Reading a nanobody interface on a Streptomyces Rid family hydrolase

The starting design is a nanobody that lies across a helix of its target, a Rid family hydrolase from Streptomyces, with CDR3 reaching over to a neighbouring strand. Every structure and change in binding described here comes from computation, not experiment.

Target: MAADRRRPAGTHAPPVTVRGWDLPACRRGDLAGQVAQALRNAAVGLAGAGASFADVLRLTFYVTQWSPEKIGDFMAGVEAVAEEIGLGIPMPPASLIGVDCLFEPDVLVEVEATAMVD

Starting nanobody: EVQLVESGGGLVQAGGSLRLSCAASGFTISGTSPYWYRQAPGKEREWVAAILRSGSTLYADSVKGRFTISRDNSKNTVYLQMNSLKPEDTAVYYCNVKKWRGLEVFNDYWGQGTQVTVSS

A model of the two together, with the target as the first chain:
Amino acid sequence: MAADRRRPAGTHAPPVTVRGWDLPACRRGDLAGQVAQALRNAAVGLAGAGASFADVLRLTFYVTQWSPEKIGDFMAGVEAVAEEIGLGIPMPPASLIGVDCLFEPDVLVEVEATAMVD
Amino acid sequence: EVQLVESGGGLVQAGGSLRLSCAASGFTISGTSPYWYRQAPGKEREWVAAILRSGSTLYADSVKGRFTISRDNSKNTVYLQMNSLKPEDTAVYYCNVKKWRGLEVFNDYWGQGTQVTVSS
């Protein structure tokens, strides 16, 4: 592909955002397991867009029925999958937002990952 | 003072078993999610297992079905039962507890480690 000089300096393709969550059918219902699977599914979405967690600029987690004592369980799920998917610890800038529910009653976490792809 | 002390390591033949212990002092493990990690010579430290506040457990794929993490809150101790050991399991095993502030580690406590050597 020839270089496209019509792109002004400093213009980039828009960032990509992917989402991940675990399906309920085989789920044990624990937060850590769903966090790990949500991140694996986000990794698949990133790869489909030509990115990886190394390209991620921020993460947003939506967690149902959040309370501070769940942080250890949440981060155990992150730790369990981090090496597998190439997610650094500490994570990119991240927010965790407690919600009442997600799109299905037994979905405990949804992750959004926003990445910059050159 | 906060301390984690691992014990139970040693030399064992392939197919054998060991039980590791991690005794905690200076804090109560029941409110935490303890981890086991291991580090083989020349390799990076890798996560092995976690036990959640709920009692649910997580395992690395390489040890799933062979290792069991457990906790005895009355003894403030975490265990790793290792069965069907393989030479690839040879490593220094570390107990770890993290304290979080938001999504960042506030305090990160490690034991000194216990050597596990699995001979063929």
């Amino acid at each position: 592909m020839a270089a496209d000089r019509r792109r002004p300096a400093g213009t980039h393709a828009p960032p990509v955002t992917v989402r991940g969550w675990d399906l309920p059918a085989c789920r044990r219902g624990d937060l850590a397991g769903q966090v790990a699977q949500a991140l694996r599914n986000a990794a698949v979405g990133l790869a489909g867009a030509g990115a990886s967690f190394a390209d991620v600029l921020r993460l947003t987690f939506y967690v149902t029925q959040w309370s501070p004592e769940k942080i250890g369980d949440f981060m155990a799920g992150v730790e369990a999958v981090a090496e597998e998917i190439g997610l650094g610890i500490p994570m990119p800038p991240a927010s965790l937002i407690g919600v009442d529910c997600l799109f299905e009653p037994d979905v405990l976490v949804e992750v959004e990952a926003t990445a910059m792809v050159d | 003072e906060v301390q984690l002390v691992e014990s139970g390591g040693g030399l064992v033949q392939a197919g054998g078993s060991l039980r590791l212990s991690c005794a905690a002092s200076g804090f109560t493990i029941s409110g935490t999610s303890p981890y086991w990690y291991r580090q083989a010579p020349g390799k990076e430290r890798e996560w092995v297992a976690a036990i959640l506040r709920s009692g649910s457990t997580l395992y690395a794929d390489s040890v799933k079905g062979r290792f069991t993490i457990s906790r005895d809150n009355s003894k403030n101790t975490v265990y790793l039962q290792m069965n069907s050991l393989k030479p690839e399991d040879t490593a220094v095993y570390y107990c770890n507890v993290k304290k979080w502030r938001g999504l960042e580690v506030f305090n990160d406590y490690w034991g000194q480690g216990t050597q596990v050597t699995v001979s063929s």

Numbering runs sequentially along each chain, not by an antibody scheme. The binder's S33 and R53 hydrogen-bond to target D73, while its L52 touches target A32 and D73. Farther along the helix, binder Y35, Y37, W47 and L58 meet target A76, E79 and A80. In CDR3, W100 rests on target I71 and M75, and L103 on a largely hydrophobic patch formed by target F74, M91, A94, S95 and L96. Each design mutates the best one so far, called the parent.

1. What do S33Q in CDR1 and S56G in CDR2 do? Prediction: The pair is beneficial and becomes the parent. Glutamine keeps serine's hydrogen bond to target D73 and now packs against that residue as well as G72. Position 56 gives up a faint contact with target D30, and binder Y35 loses its bond to the target A76 backbone. Glutamine's longer reach may help, but the mutations are not tested separately.

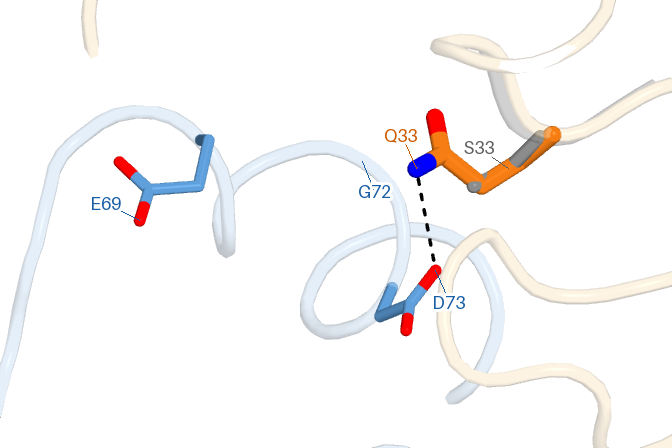
S33Q near target E69, G72 and D73, with the old side chain gray, the new one orange and target residues blue. These views use one predicted model apiece and draw its polar contacts as dashes; a bond that most other predictions lack is treated as absent in the text.

2. How does the parent take S54P in CDR2 with L103N in CDR3? Prediction: They are severely damaging, leaving no reliable pose. Binder S54 bonds to target D73 through both backbone and side chain, and proline has neither an amide hydrogen nor a hydroxyl to offer. Asparagine, meanwhile, is a polar substitute at a greasy patch. Either could be responsible.

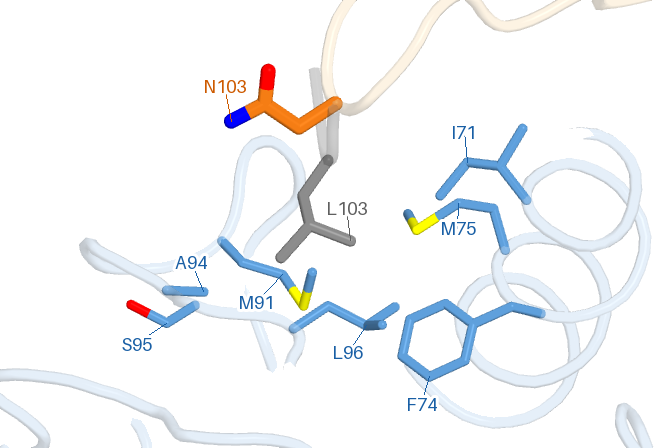
L103N, overlaid on the parent's pose, by target F74, M91 and L96.

3. What about R53H and S54Q, neighbours in CDR2? Prediction: The result is deleterious. Both keep their backbone bonds to target D73, but histidine drops arginine's contact with target E69, and glutamine only packs on D73 where serine's side chain made a hydrogen bond. Binder W100 also leaves target I71, and binder E44 nears the like-charged target E83. These costs apparently outweigh small gains elsewhere.

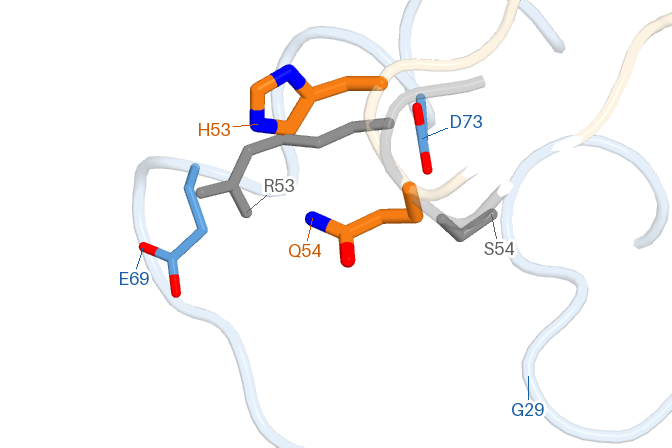
R53H and S54Q beside target G29, E69 and D73.

4. Suppose Q33S in CDR1 accompanies L58T in CDR2? Prediction: This is highly deleterious, and no dependable pose emerges. In the parent, L58 lies on target A32 and A76, small nonpolar residues that a shorter, more polar threonine may cover poorly. Since the starting design docks with S33, suspicion leans toward T58.

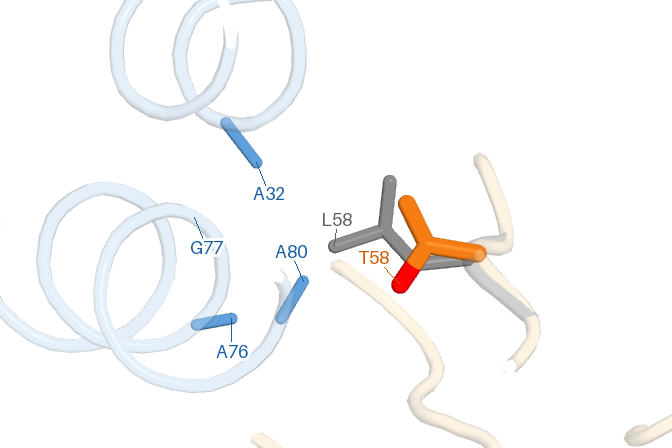
L58T, placed in the parent's pose, near target A32, A76 and A80.

5. And if Q33S comes with W100F in CDR3? Prediction: The combination is neutral, so the parent stays. Serine packs less but still bonds to target D73, and binder Y35 regains its bond to the target A76 backbone. Phenylalanine covers target I71 and M75 and adds G72, suggesting that a single ring can stand in for tryptophan.

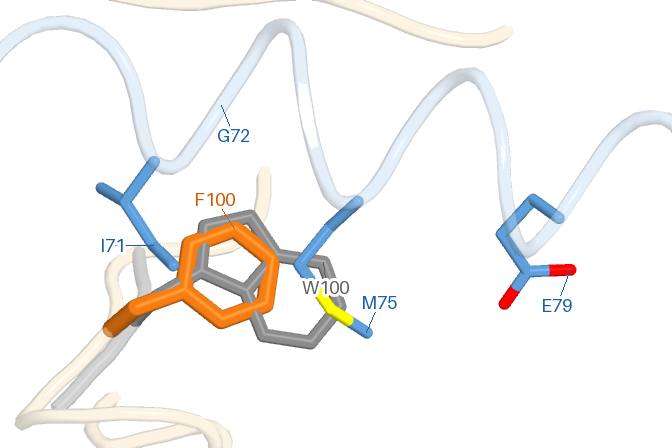
W100F against target I71, G72 and M75.

6. Where do K98R and L103W, both in CDR3, lead? Prediction: Together they are damaging. Yet arginine forms a salt bridge with target E79, which lysine only grazes, and tryptophan keeps leucine's partners while adding target M75 and a bond to the A94 backbone. Binder Y35 does lose its packing on target E79, but the contacts do not really explain the decline.

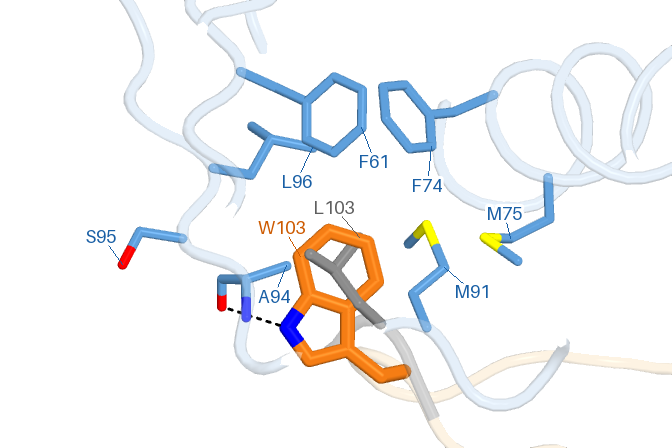
L103W among target F74, M75, M91, A94 and L96.

7. What follows from R53Y in CDR2 and L103F in CDR3? Prediction: Both are tolerated together, without displacing the parent. Tyrosine trades target E69 for G72 and preserves the backbone bond to D73. Phenylalanine fills leucine's patch and also reaches target M75. The patch seems to accept another hydrophobic residue, and arginine looks dispensable at binder position 53.

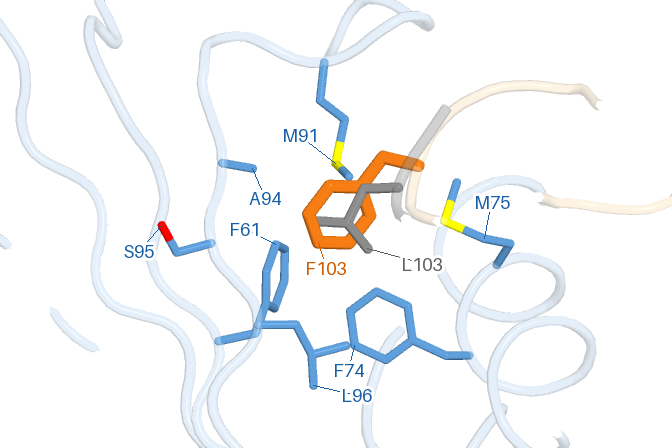
L103F among target F74, M75, M91 and L96.

8. How do W100I and G102V fare in CDR3? Prediction: They are strongly deleterious, with no trustworthy placement. Isoleucine lacks the flat face that tryptophan lays on target I71 and M75. Valine adds a branched side chain where glycine just brushes target I71, and could crowd the surface or restrict the loop.

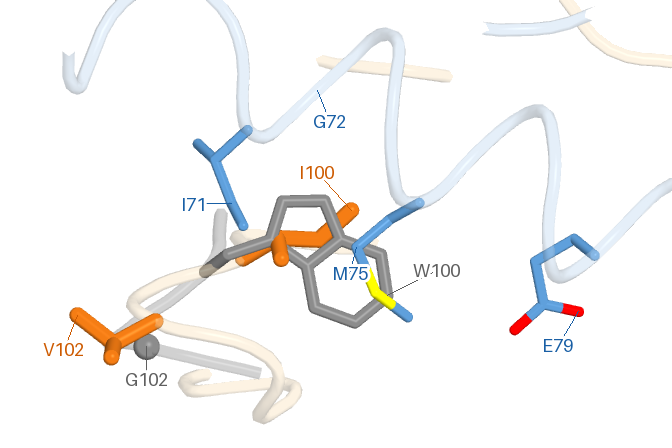
W100I and G102V near target I71, G72 and M75.

9. What of W100Y and E104D in the same loop? Prediction: This design is advantageous and becomes the parent. Tyrosine lies on target I71, G72 and M75, as phenylalanine did, while position 104 makes no lasting contact before or after. A single ring with a polar tip may suit this spot near target E79, though an indirect contribution from aspartate cannot be excluded.

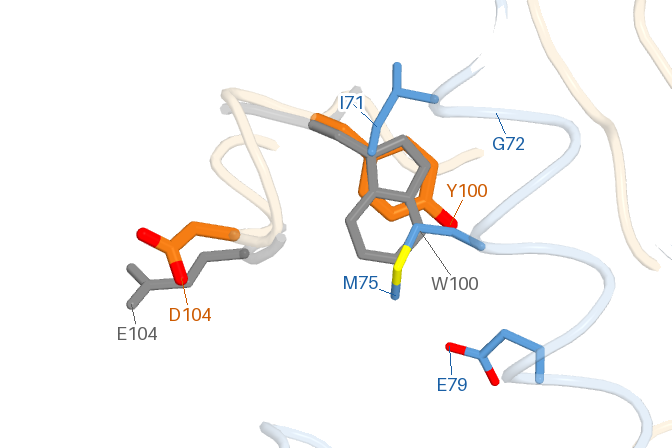
W100Y and E104D, with target I71, G72, M75 and E79.

10. What happens with L52Y in CDR2 and L103K in CDR3? Prediction: The effect is severely deleterious, and the pose becomes uncertain. Tyrosine may be too bulky where leucine fits against target A32 and D73. Lysine would bring a charge to the patch around target F74 and L96, where shedding water is probably costly.

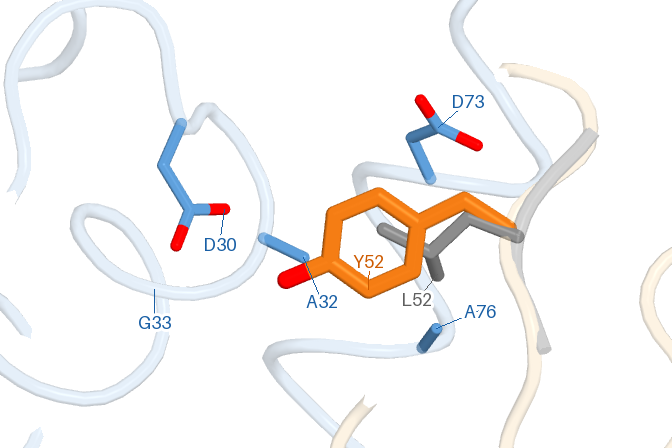
L52Y, superimposed on the parent's pose, beside target A32 and D73.

11. Now take Q33S in CDR1 with F106P in CDR3: what changes? Prediction: The pair is very damaging. Serine only skims target G72 and D73, whereas glutamine packs on G72. Position 106 has no stable target contact either way, but binder V105 newly meets target P90. With Q33S tolerated in design 5, proline reshaping the loop is the likelier cause.

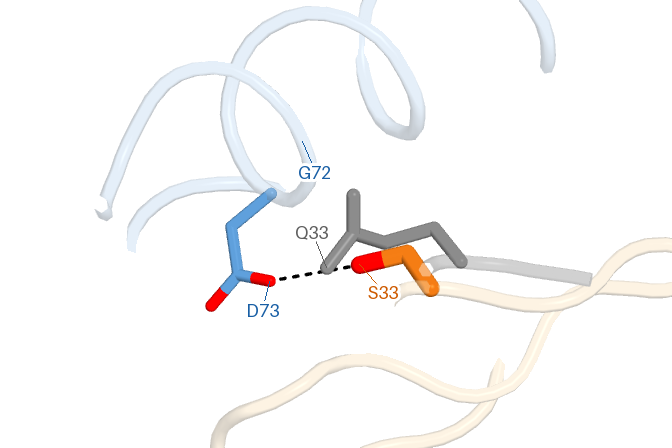
Q33S beside target G72 and D73.

12. What comes of K98E and L103V in CDR3? Prediction: They prove highly deleterious, yielding no credible pose. Glutamate puts a negative charge where lysine lightly touches target E79, inviting repulsion. Valine remains hydrophobic but may be too short to span the patch from target F74 to L96.

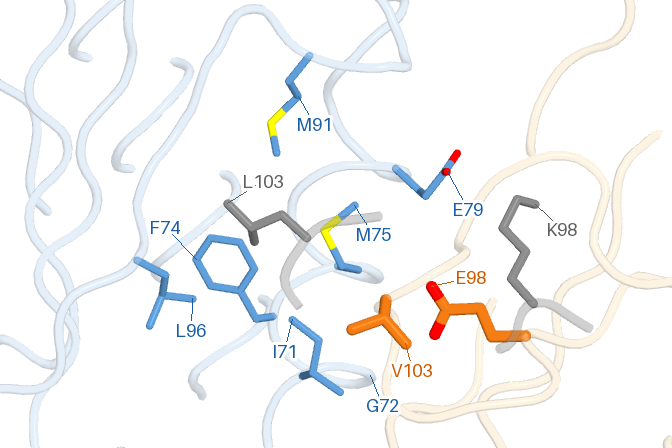
L103V and K98E, set in the parent's pose, near target F74, E79, M91 and L96.

13. How about Y35Q in CDR1 with N107D in CDR3? Prediction: The change is beneficial, giving a new parent. Glutamine replaces tyrosine's packing on target A76 and E79 with a hydrogen bond to E79. Binder Q33 gains packing on target D73 and A76, and binder S54 gains a backbone bond to D73. Perhaps the slimmer side chain lets the helix settle closer. Position 107 stays off the interface, and its share is unknown.

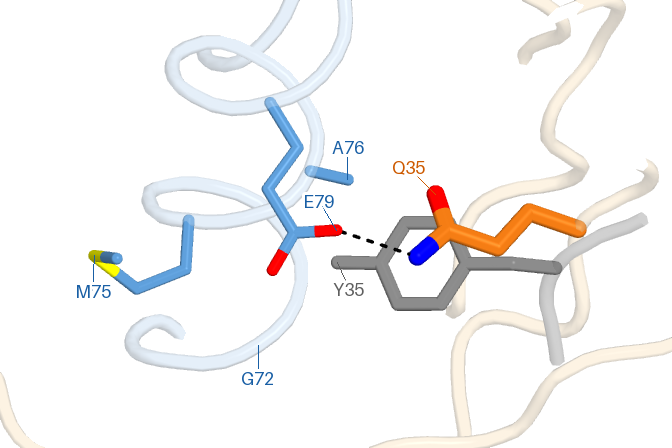
Y35Q facing target A76 and E79.

14. What is the effect of S54Y in CDR2 and Y100I in CDR3? Prediction: It is heavily damaging, with no well-defined pose. In this parent, Y100 both covers target I71, G72 and M75 and hydrogen-bonds to E79; isoleucine has neither ring nor hydroxyl. Tyrosine at binder position 54 is probably too long to reproduce serine's bonding to target D73.

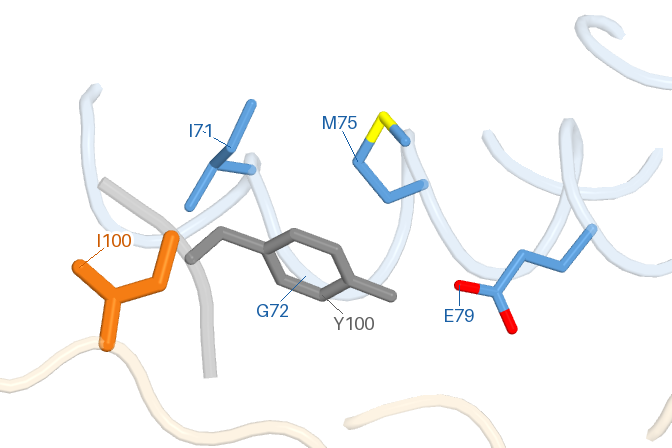
Y100I, mapped onto the parent's pose, by target I71, M75 and E79.

15. How does CDR2 respond to L52P and S54P? Prediction: The two are strongly deleterious. P52 still touches target D73 but loses A32, and P54 forfeits both of serine's bonds to D73. Binder Q33 and R53 lose their bonds to it too, so the prolines appear to dismantle the whole network around this aspartate.

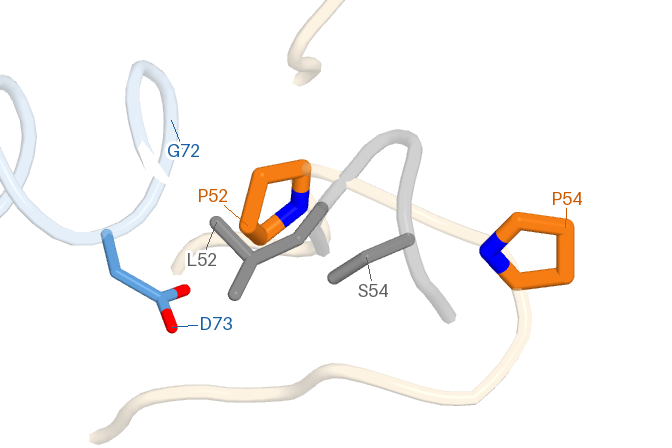
L52P and S54P near target G72 and D73, with the parent laid onto the new pose.

16. What do we expect from L58Y in CDR2 and Y100H in CDR3? Prediction: They are severely damaging, and the binder docks differently. Position 58 moves from target A80 to I71, while position 100 leaves target I71, G72, M75 and E79 for A80. Added bulk at 58 or a smaller, more polar ring at 100 could each disfavor the original arrangement.

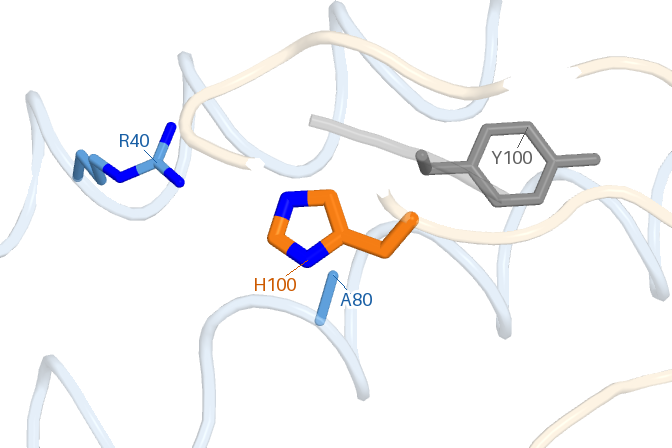
Y100H by target R40 and A80, with the parent laid onto the new pose.

17. Where do G56S in CDR2 and D104F in CDR3 take us? Prediction: The outcome is highly deleterious. Serine, like glycine, only grazes target D30. Phenylalanine, unlike aspartate, packs widely, on target I71, F74, M75, M91, A94 and L96. But binder S54 loses both bonds to target D73, and binder Q33 leaves target A76. The new ring may compete for L103's patch and shift the binder.

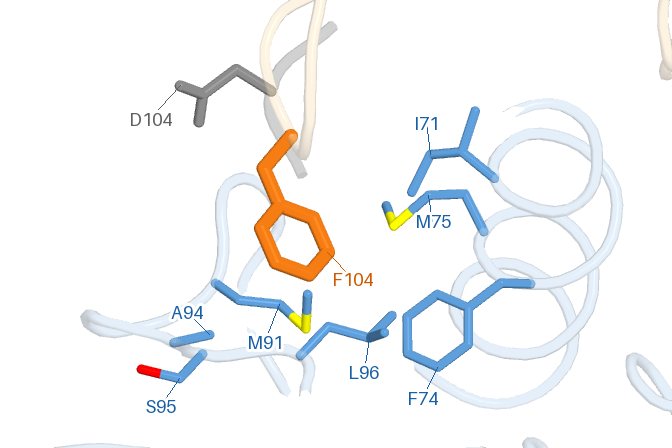
D104F among target I71, F74, M75, M91 and L96.

18. What results from G56R and L58R in CDR2? Prediction: The pair is very damaging, and no convincing pose remains. Although binder G56 lies near the acidic target D30, arginine may not fit there. At binder position 58, a long charged chain replaces leucine's nonpolar contact with target A80.

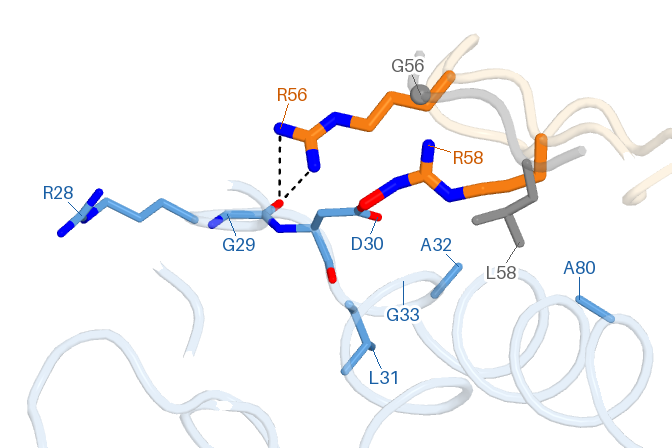
L58R and G56R near target R28, D30, A32 and A80.

19. And K98S with Y100I in CDR3? Prediction: These are strongly deleterious, leaving the placement unresolved. In this parent K98 forms a salt bridge with target E79, which serine cannot make. Isoleucine removes Y100's bond to that same glutamate, along with the ring on target I71, G72 and M75. Both losses plausibly matter.

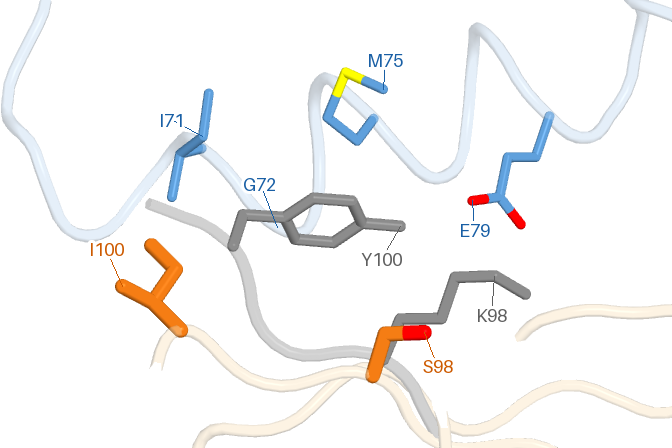
Y100I and K98S, shown in the parent's pose, near target I71, M75 and E79.

The best design overall is design 13, carrying S33Q, Y35Q, S56G, W100Y, E104D and N107D. It is predicted to bind far better than the start, with moderate confidence in the modelled interface.

Final nanobody: EVQLVESGGGLVQAGGSLRLSCAASGFTISGTQPQWYRQAPGKEREWVAAILRSGGTLYADSVKGRFTISRDNSKNTVYLQMNSLKPEDTAVYYCNVKKYRGLDVFDDYWGQGTQVTVSS

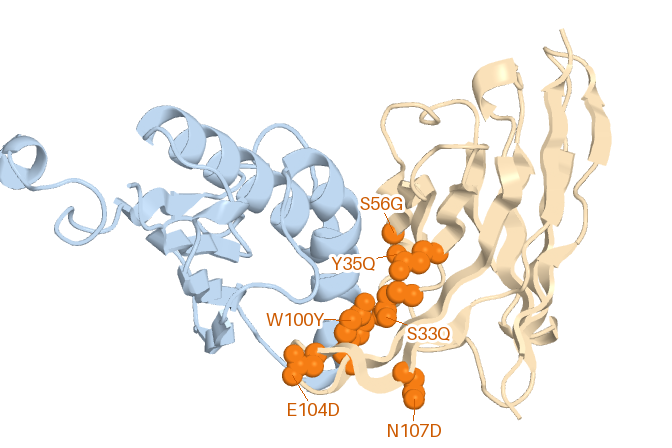
The final complex, target pale blue and binder pale orange, with side chains that differ from the start as orange spheres.

So what does this target want? The predictions favor polar partners for two acids on its helix. Target D73 takes hydrogen bonds from binder Q33, S54 and the backbone at 53. Target E79 takes them from binder Q35, Y37 and Y100, plus a salt bridge from K98.

They also favor well-sized nonpolar contacts: an aromatic ring, preferably tyrosine, at binder position 100 over target I71, G72 and M75; leucine or phenylalanine at 103 on the patch around target F74, M91 and L96; and binder L52, L58 and W47 against target A32 and A80.

Because mutations come in pairs, the warnings are inferences. The predictions disfavor prolines in these binder loops, bulk at 52 or 54, replacing L58, an acid at 98, isoleucine at 100, a short or polar residue at 103, and a ring at 104. Extra contacts alone do not assure better predicted binding, especially when they cost the bonds to target D73.